Antibody edits against a cupin domain

The binder covers a patch of two strand segments and neighboring loops on the (S)-ureidoglycine aminohydrolase cupin domain-containing protein from Actinomycetes. One loop displays a tryptophan, a leucine and two prolines, flanked by acidic residues.

Target sequence: MTALPAAGTAVVDLVLAHEPLPADEVMSGAPTTAIAVLDDTGDREIGIWEMTPGTARDTEVDELFIVLSGRAIVVFEDPWLPDLEVGPGSVVRLAEGMRTTWTVTETLRKVYIA

Starting antibody Fv: VH: QVQLQESGPGLVKPSETLSLTCTVSGFTSSAYTIHWVRQAPGKGLEWLGVIKLNGRTGYNTPFTSRLTISVDTSKNQFSLKLSSVTAADTAVYYCARLDRSLSTHWGQGTLVTVSS VL: EIVLTQSPDFQSVTPKEKVTITCRASQSVSSILHWYQQKPDQSPKLLIKHASTLESGIPSRFSGSGSGTDFTLTINSLEAEDAATYYCQQSYSRPWTFGQGTKLEIK

This is the structural model for those sequences.
């Protein structure tokens, strides 16, 4: 288990370990992702997610996220919902089961609560 | 408050094209998609297709050869055309707005009767 | 295409009763299943979205539960105005599909 310290955690400059996305999720480019769990002691997980430029599909969970840096377009494939552009300061809620395609144009770092 | 209103001819002859318009009015601060759904008299609900504001569409398989959905974003108007209609196409036709919160808002519907 | 099967097809109910309607999907829809009420000559009205989230303006006697393939709509303490046909609907996968409907009538 990982717990957020009482003093908090600075996340903007945190160096993250990236892995390539599975080939069957990648639609273009060679994007990599990284995840760091900040707190998983409660009912929700708080962490950092980062993706480098490229296009990949994903199936979402219930989460709230805040974009710290980067840019992407999120296309909602099912349900068929409007496209969403995200960048620094975006606050977004995703619902479990949404199938999305993320096209990242500038390496995107977000804090998520899931 | 967002409102949707379907409009078009209530009577269409067999083999002709059914043409409807859905007008979205009222204030909206979020993007949405428009779905078309119909209900034959005394029957259940049947999804026809969907359009995004950028014009991308998806159609239910039985209708792919006959159905065209389009949008005029300058007027907030969405059009449905169903060609080669028969009596089986008699139904109340609805448009419904869907947003990213998964809420829907429906028009009042318009009855289209296919009869000579 | 995902088939939704509701049960029961019809129920005659007494005011104040608790009513339970079920919806079974032919394959998982995760939690992207919704419930609608439709009264005669009216458009469908969204009651519950995403399995259990009550739509704004809907009375709290309506609730939803379930995930995957098995879902339930519950009406606690039925009121006379709740006489209507109820549909489940999934938007997990295109095409949208609806259950065959459950008609509730007042005894």
């Amino acid at each position: 288990m990982t717990a957020l310290p009482a003093a908090g955690t600075a996340v903007v400059d945190l160096v993250l370990a990236h892995e390539p996305l599975p080939a069957d999720e990648v639609m273009s480019g060679a994007p990599t992702t990284a995840i760091a769990v900040l707190d998983d002691t409660g009912d929700r997980e708080i962490g950092i997610w980062e993706m480098t430029p490229g296009t990949a599909r994903d199936t979402e969970v219930d989460e709230l996220f805040i974009v710290l840096s980067g840019r992407a377009i999120v296309v909602f494939e099912d349900p068929w919902l409007p496209d969403l552009e995200v960048g620094p300061g975006s606050v977004v809620r995703l619902a479990e089961g949404m199938r999305t395609t993320w096209t990242v144009t500038e390496t995107l770092r977000k804090v998520y609560i899931a | 408050q967002v409102q949707l209103q379907e409009s078009g001819p209530g009577l269409v002859k067999p083999s002709e094209t059914l043409s409807l318009t859905c007008t979205v009015s009222g204030f909206t601060s979020s993007a949405y998609t428009i779905h078309w759904v119909r209900q034959a008299p005394g029957k259940g609900l049947e999804w026809l297709g969907v359009i995004k504001l950028n014009g991308r569409t998806g159609y239910n398989t039985p209708f792919t050869s006959r159905l065209t959905i389009s949008v005029d974003t300058s007027k907030n108007q969405f059009s449905l055309k169903l060609s080669s209609v028969t009596a089986a196409d008699t139904a109340v036709y609805y448009c419904a707005r869907l947003d990213r919160s998964l809420s829907t808002h429906w028009g009042q519907g318009t009855l289209v009767t296919v009869s000579s | 295409e995902i088939v939704l099967t509701q049960s029961p097809d019809f129920q005659s109910v007494t005011p104040k009763e608790k009513v339970t309607i079920t919806c079974r999907a032919s394959q998982s829809v995760s939690s992207i299943l919704h419930w609608y009420q439709q009264k005669p000559d009216q458009s469908p009205k969204l009651l519950i979205k995403h399995a259990s989230t009550l739509e704004s303006g809907i009375p709290s006697r309506f609730s939803g539960s379930g995930s995957g393939t098995d879902f339930t709509l519950t009406i606690n303490s039925l009121e006379a105005e709740d006489a209507a046909t109820y549909y489940c609907q999934q938007s997990y996968s295109r095409p949208w599909t609806f259950g065959q409907g459950t008609k509730l009538e007042i005894k």

HC and LC mark the binder's heavy and light chains, and numbering runs sequentially along each chain. All structures and effects here are computed predictions, judged at the binding interface rather than measured. Each variant is compared with the working design, the best one so far.

The first variant is HC Tyr32Phe, in CDR-H1, where the tyrosine only grazes target Pro82. The predicted effect is strongly negative. No reliable pose emerges, and so slight a contact does not explain why. The lost hydroxyl may support the antibody's own loop.

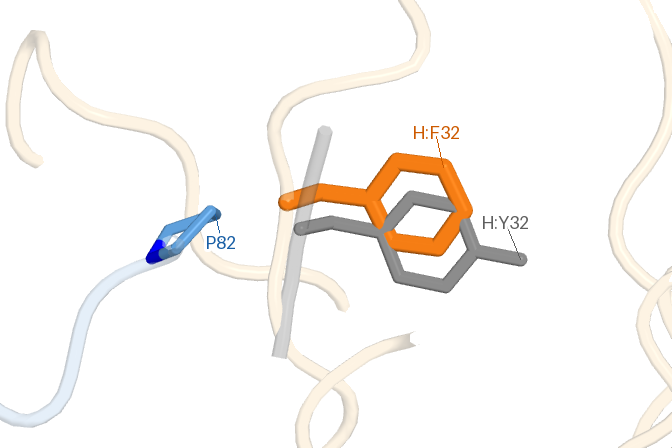
HC Tyr32Phe beside target Pro82, with the old side chain gray, the new one orange and the target blue. Only one of the repeated predictions is pictured each time, with dashes for its possible hydrogen bonds; only those that persist from model to model count as bonds in the text.

LC Ser30Tyr changes a CDR-L1 serine that scarcely reaches target Glu96 and Gly97. This is expected to help, and it joins the working design. Tyrosine rests against both residues, probably covering surface that serine is too small to reach, although a few packing contacts disappear elsewhere.

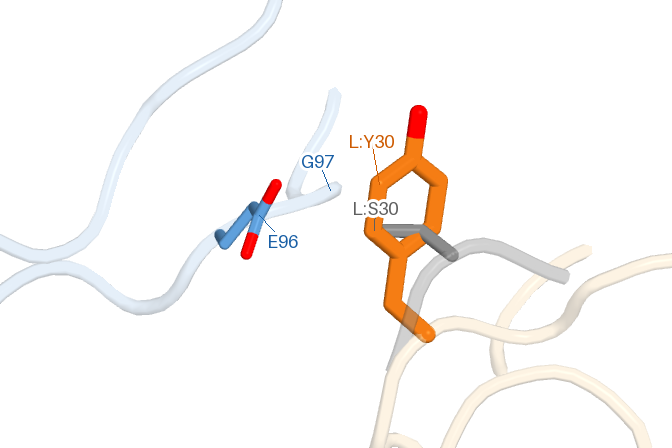
LC Ser30Tyr beside target Glu96 and Gly97.

Next comes HC Arg100Phe/LC Ile32Phe. The CDR-H3 arginine lies against target Phe76, Pro82 and Leu84 and hydrogen bonds to the Asp83 backbone, while the CDR-L1 isoleucine touches target Pro79. The pair is expected to hurt. LC Phe32 reaches target Pro79, Ala95 and Met98, but HC Phe100 finds no lasting contact, and HC Thr33 loses target Trp80. The heavy-chain losses may dominate, though this variant cannot separate the edits.

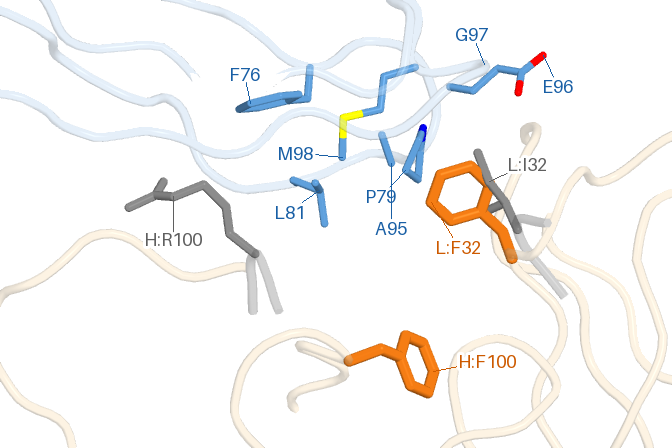
HC Arg100Phe/LC Ile32Phe with target Phe76, Pro79, Ala95 and Met98.

HC Arg56Asp replaces a CDR-H2 arginine that forms a salt bridge with target Glu77 and leans on Trp80. The predicted effect is large and negative. The complex cannot be modelled with confidence. Aspartate may be too short to cover the tryptophan, leaving nothing to offset its charge near an acidic surface.

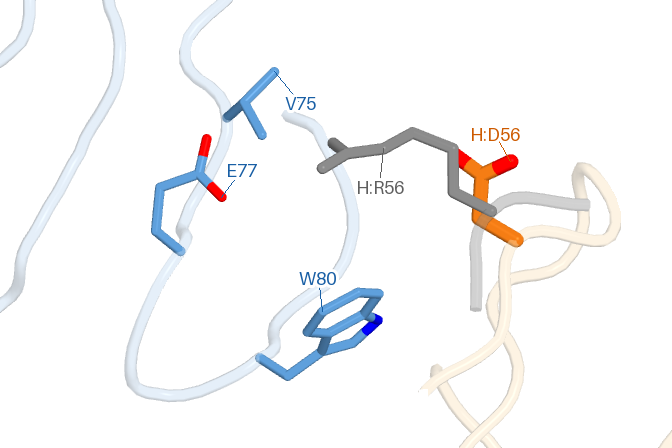
HC Arg56Asp near target Val75, Glu77 and Trp80.

HC Ala31Met lengthens a CDR-H1 side chain that sits against target Pro82. It is expected to hurt badly. No dependable binding arrangement is found, suggesting that there is little room beyond alanine's methyl group.

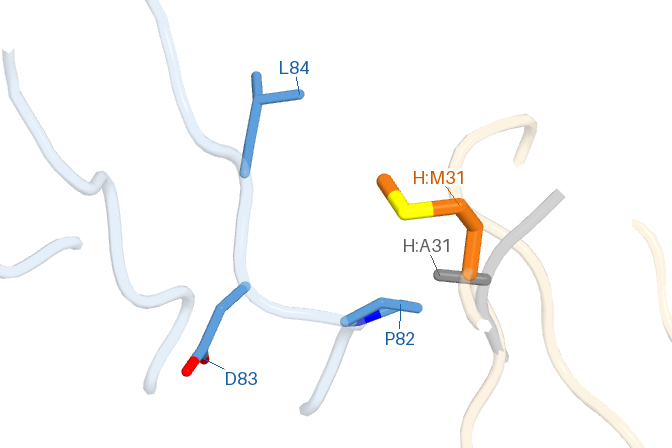
HC Ala31Met near target Pro82, Asp83 and Leu84.

HC Arg100Phe now appears alone, replacing the arginine that touches target Phe76, Pro82, Asp83 and Leu84. The predicted effect is strongly negative, and the pose becomes uncertain. This implicates the same edit in the earlier pair. A rigid ring perhaps cannot follow the surface as arginine's flexible chain does.

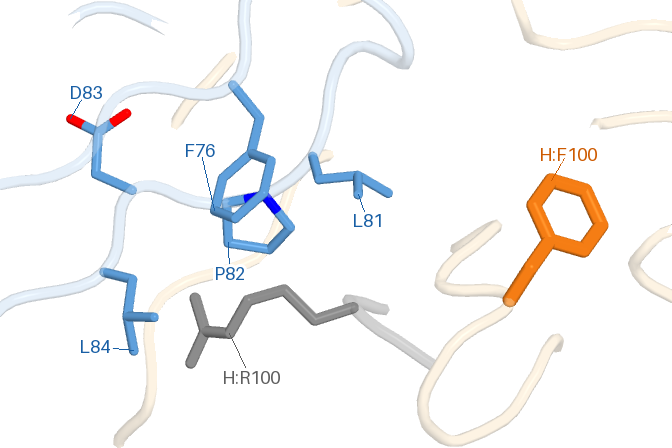
HC Arg100Phe, overlaid on the working design's pose, with target Phe76 and Leu81 to Leu84.

In CDR-L3, LC Arg94Leu removes an arginine that touches target Trp80 and holds Asp78 through a salt bridge and a backbone hydrogen bond. The predicted effect is neutral, so arginine stays. Leucine keeps only the tryptophan contact. Gains elsewhere, including LC Tyr92 against target Asp78, may balance the lost polar bonds.

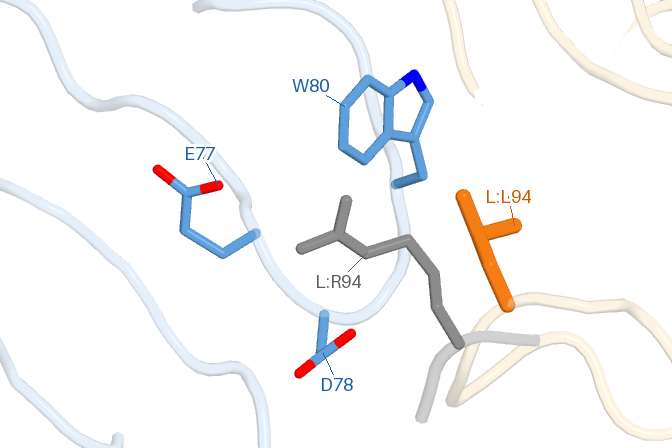
LC Arg94Leu beside target Glu77, Asp78 and Trp80.

LC Arg94Tyr puts an aromatic ring in place of that same partner of target Asp78 and Trp80. This is expected to hurt greatly. The model gives no trustworthy pose. Since leucine is tolerated, the ring's bulk is a likelier cause than the missing charge.

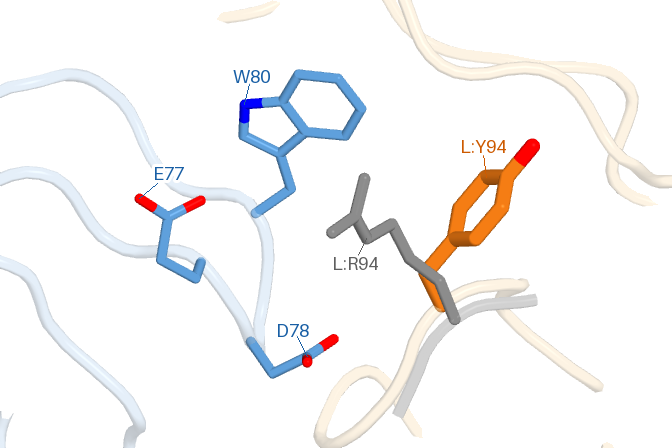
LC Arg94Tyr beside target Glu77, Asp78 and Trp80.

HC Ala31Phe returns to the alanine resting on target Pro82. The predicted effect is sharply negative, with no reliable placement of the antibody. A flexible chain and a flat ring both fare poorly here, which points to a size limit.

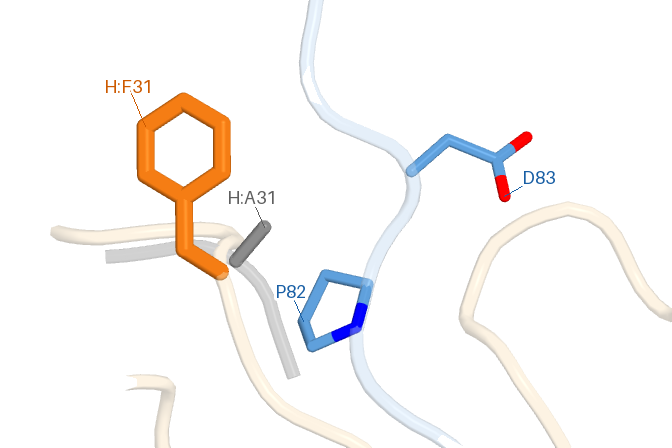
HC Ala31Phe near target Pro82 and Asp83.

LC Ser91Arg alters a CDR-L3 serine that just brushes target Pro79. It is expected to hurt severely. No convincing complex results, perhaps because a long, charged side chain is hard to bury beside a nonpolar proline.

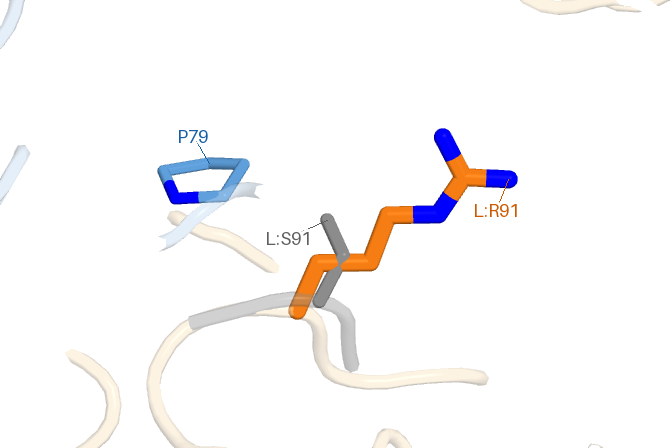
LC Ser91Arg, overlaid on the working design's pose, with target Pro79.

LC Ile32Phe is tried by itself, at the isoleucine touching target Pro79. The predicted effect is positive, and the edit is carried forward. The ring keeps that contact and adds target Ala95 and Met98, probably bridging the two stretches of the patch with a broader nonpolar face. LC Tyr92 also rearranges its hydrogen bonds, engaging target Arg99 and the Gly97 backbone, while LC Arg94 loses its backbone bond to target Asp78.

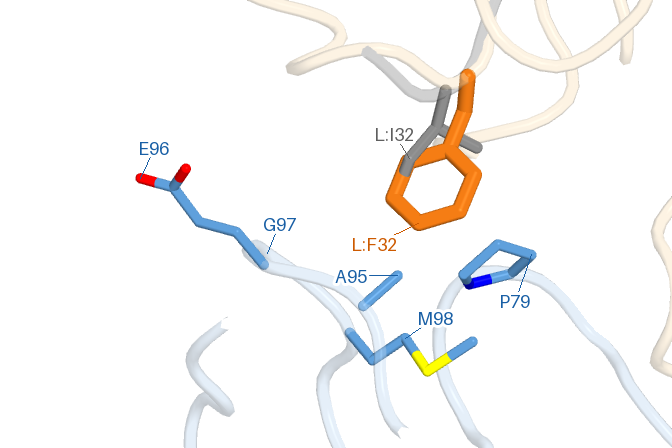
LC Ile32Phe with target Pro79 and Ala95 to Met98.

LC Arg94Leu is tried again on this working design, where the arginine contacts only target Trp80. This time it is expected to help, and it is kept. Leucine also lies against the tryptophan. With the salt bridge already absent, a nonpolar side chain probably has less to give up, which shows how an edit's value can depend on its surroundings.

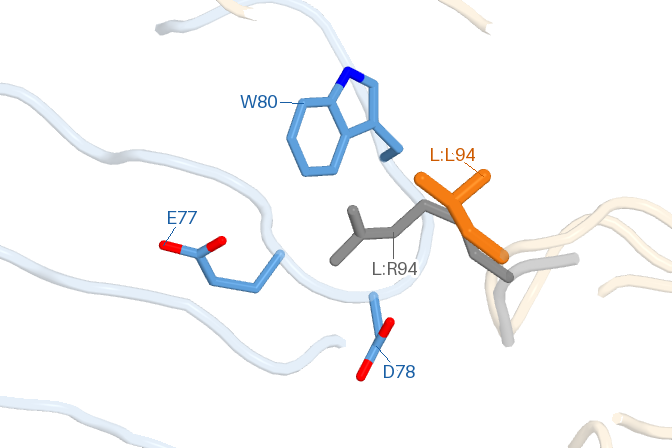
LC Arg94Leu with target Glu77, Asp78 and Trp80.

LC Tyr30Ser restores the starting residue where tyrosine covers target Glu96 and Gly97. The predicted effect is strongly negative. Serine makes a hydrogen bond to the target's Glu96 backbone, but this apparently cannot replace the ring's packing.

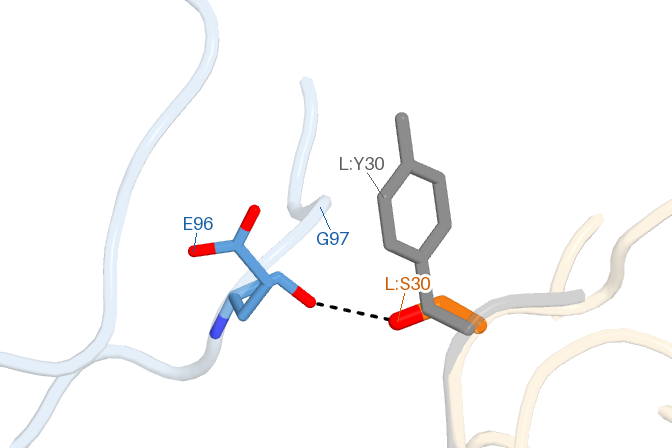
LC Tyr30Ser beside target Glu96 and Gly97.

LC Leu94Ile exchanges the leucine on target Trp80 for its isomer. It is expected to hurt a great deal. Isoleucine still meets the tryptophan, so the contacts offer no explanation. Branching closer to the backbone may suit this loop poorly.

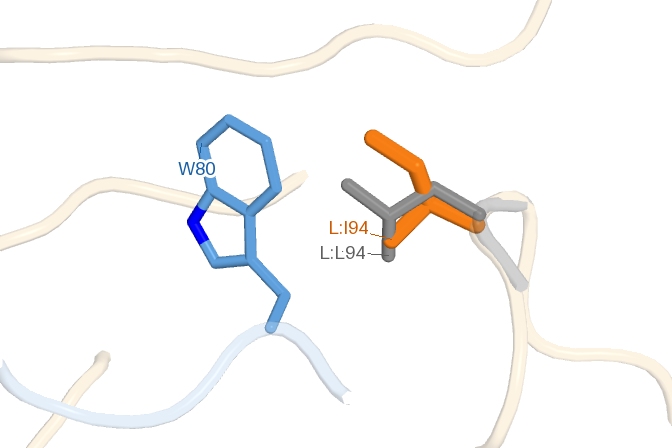
LC Leu94Ile beside target Trp80.

HC Arg100Trp replaces an arginine that now rests on just target Pro82 and Leu84. The predicted effect is negative. Tryptophan keeps both contacts and adds target Phe76 and Leu81, so touching more residues is not enough. As with phenylalanine, a rigid aromatic group may fit awkwardly.

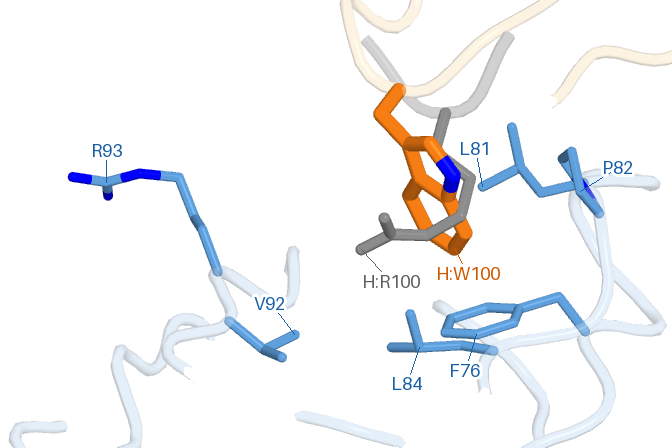
HC Arg100Trp with target Phe76, Leu81, Pro82 and Leu84.

HC Val50Trp/HC Lys52Trp changes two CDR-H2 residues that touch target Trp80, the lysine also forming a salt bridge with target Asp83. Together they are expected to hurt badly. HC Trp50 still meets target Trp80, while HC Trp52 lies against target Pro82 and Asp83. The lysine's salt bridge is gone, as is the one between HC Arg56 and target Glu77. Crowding and lost charge pairing are both plausible causes, and neither edit can be singled out.

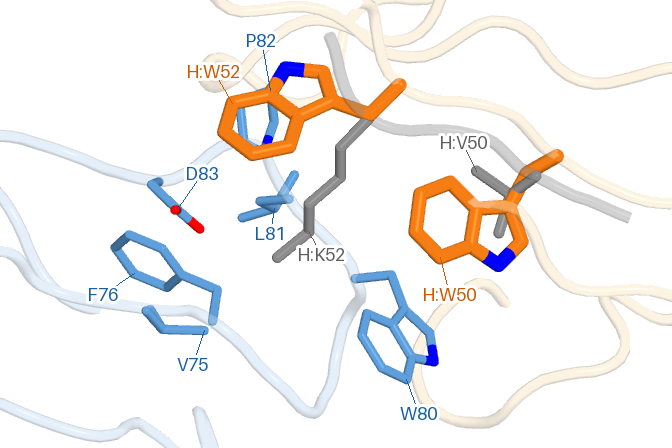
HC Val50Trp/HC Lys52Trp with target Trp80, Pro82 and Asp83.

HC Arg100Leu/LC Ser91Phe replaces the arginine on target Pro82 and Leu84 and the serine that skims target Pro79 and Trp80. The predicted effect is positive, and both edits enter the working design. HC Leu100 nestles among target Phe76, Leu81, Pro82 and Leu84, while LC Phe91 settles on target Pro79. LC Phe32 gains target Gly97, and LC Tyr92 loses its bond to target Arg99. Better matching of nonpolar surfaces is the likely reason, though the credit belongs to the pair.

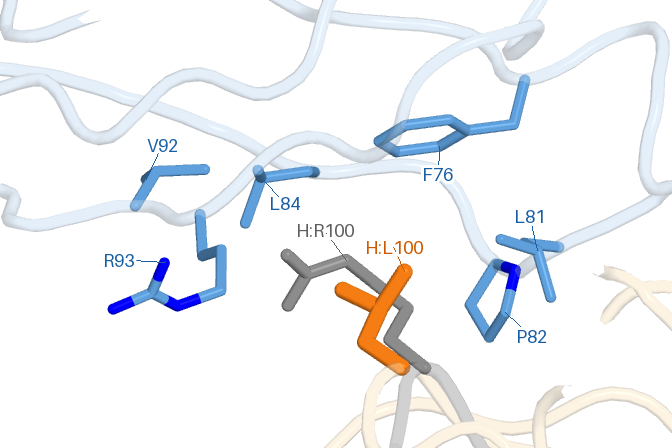
HC Arg100Leu with target Phe76, Leu81, Pro82 and Leu84.

HC Arg56Glu reverses the charge of the arginine that pairs with target Glu77 and touches Trp80. Little change is predicted, and arginine remains. Glutamate loses the salt bridge and sits near the like charge of target Asp83, yet it keeps the tryptophan contact. Reach may therefore matter more than charge here, although aspartate was tried in a different working design.

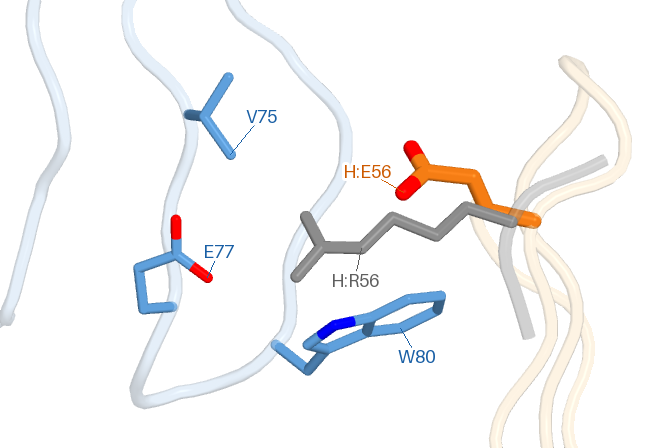
HC Arg56Glu near target Val75, Glu77 and Trp80.

The best design overall carries HC Arg100Leu and LC Ser30Tyr/Ile32Phe/Ser91Phe/Arg94Leu. Their combined predicted effect relative to the start is strongly positive, and the interface is modelled with confidence.

Final sequence: VH: QVQLQESGPGLVKPSETLSLTCTVSGFTSSAYTIHWVRQAPGKGLEWLGVIKLNGRTGYNTPFTSRLTISVDTSKNQFSLKLSSVTAADTAVYYCARLDLSLSTHWGQGTLVTVSS VL: EIVLTQSPDFQSVTPKEKVTITCRASQSVYSFLHWYQQKPDQSPKLLIKHASTLESGIPSRFSGSGSGTDFTLTINSLEAEDAATYYCQQFYSLPWTFGQGTKLEIK

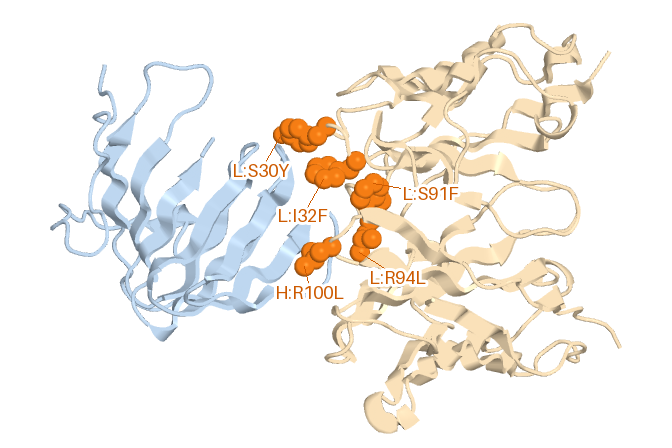
The final complex, with the target pale blue, the binder pale orange and the side chains that differ from the start as orange spheres.

The predictions favor a binder that surrounds the target's Pro79 to Leu84 stretch with closely fitting, mostly nonpolar side chains. HC Val50, HC Lys52, HC Arg56 and LC Leu94 enclose target Trp80, with the two basic residues also pairing with target Asp83 and Glu77. Leucines at HC 98, 100 and 102 gather around target Leu81. On the light chain, aromatic rings are favored: LC Tyr30 over target Glu96 and Gly97, LC Phe32 between target Pro79 and Met98, and LC Phe91 on target Pro79, the last supported only together with HC Leu100.

The predictions also favor keeping a small residue at HC 31 and tyrosine at HC 32. They disfavor phenylalanine or tryptophan at HC 100, paired tryptophans at HC 50 and 52, aspartate at HC 56, arginine at LC 91, and tyrosine or isoleucine at LC 94. On this surface, added nonpolar bulk is expected to help only where its shape fits.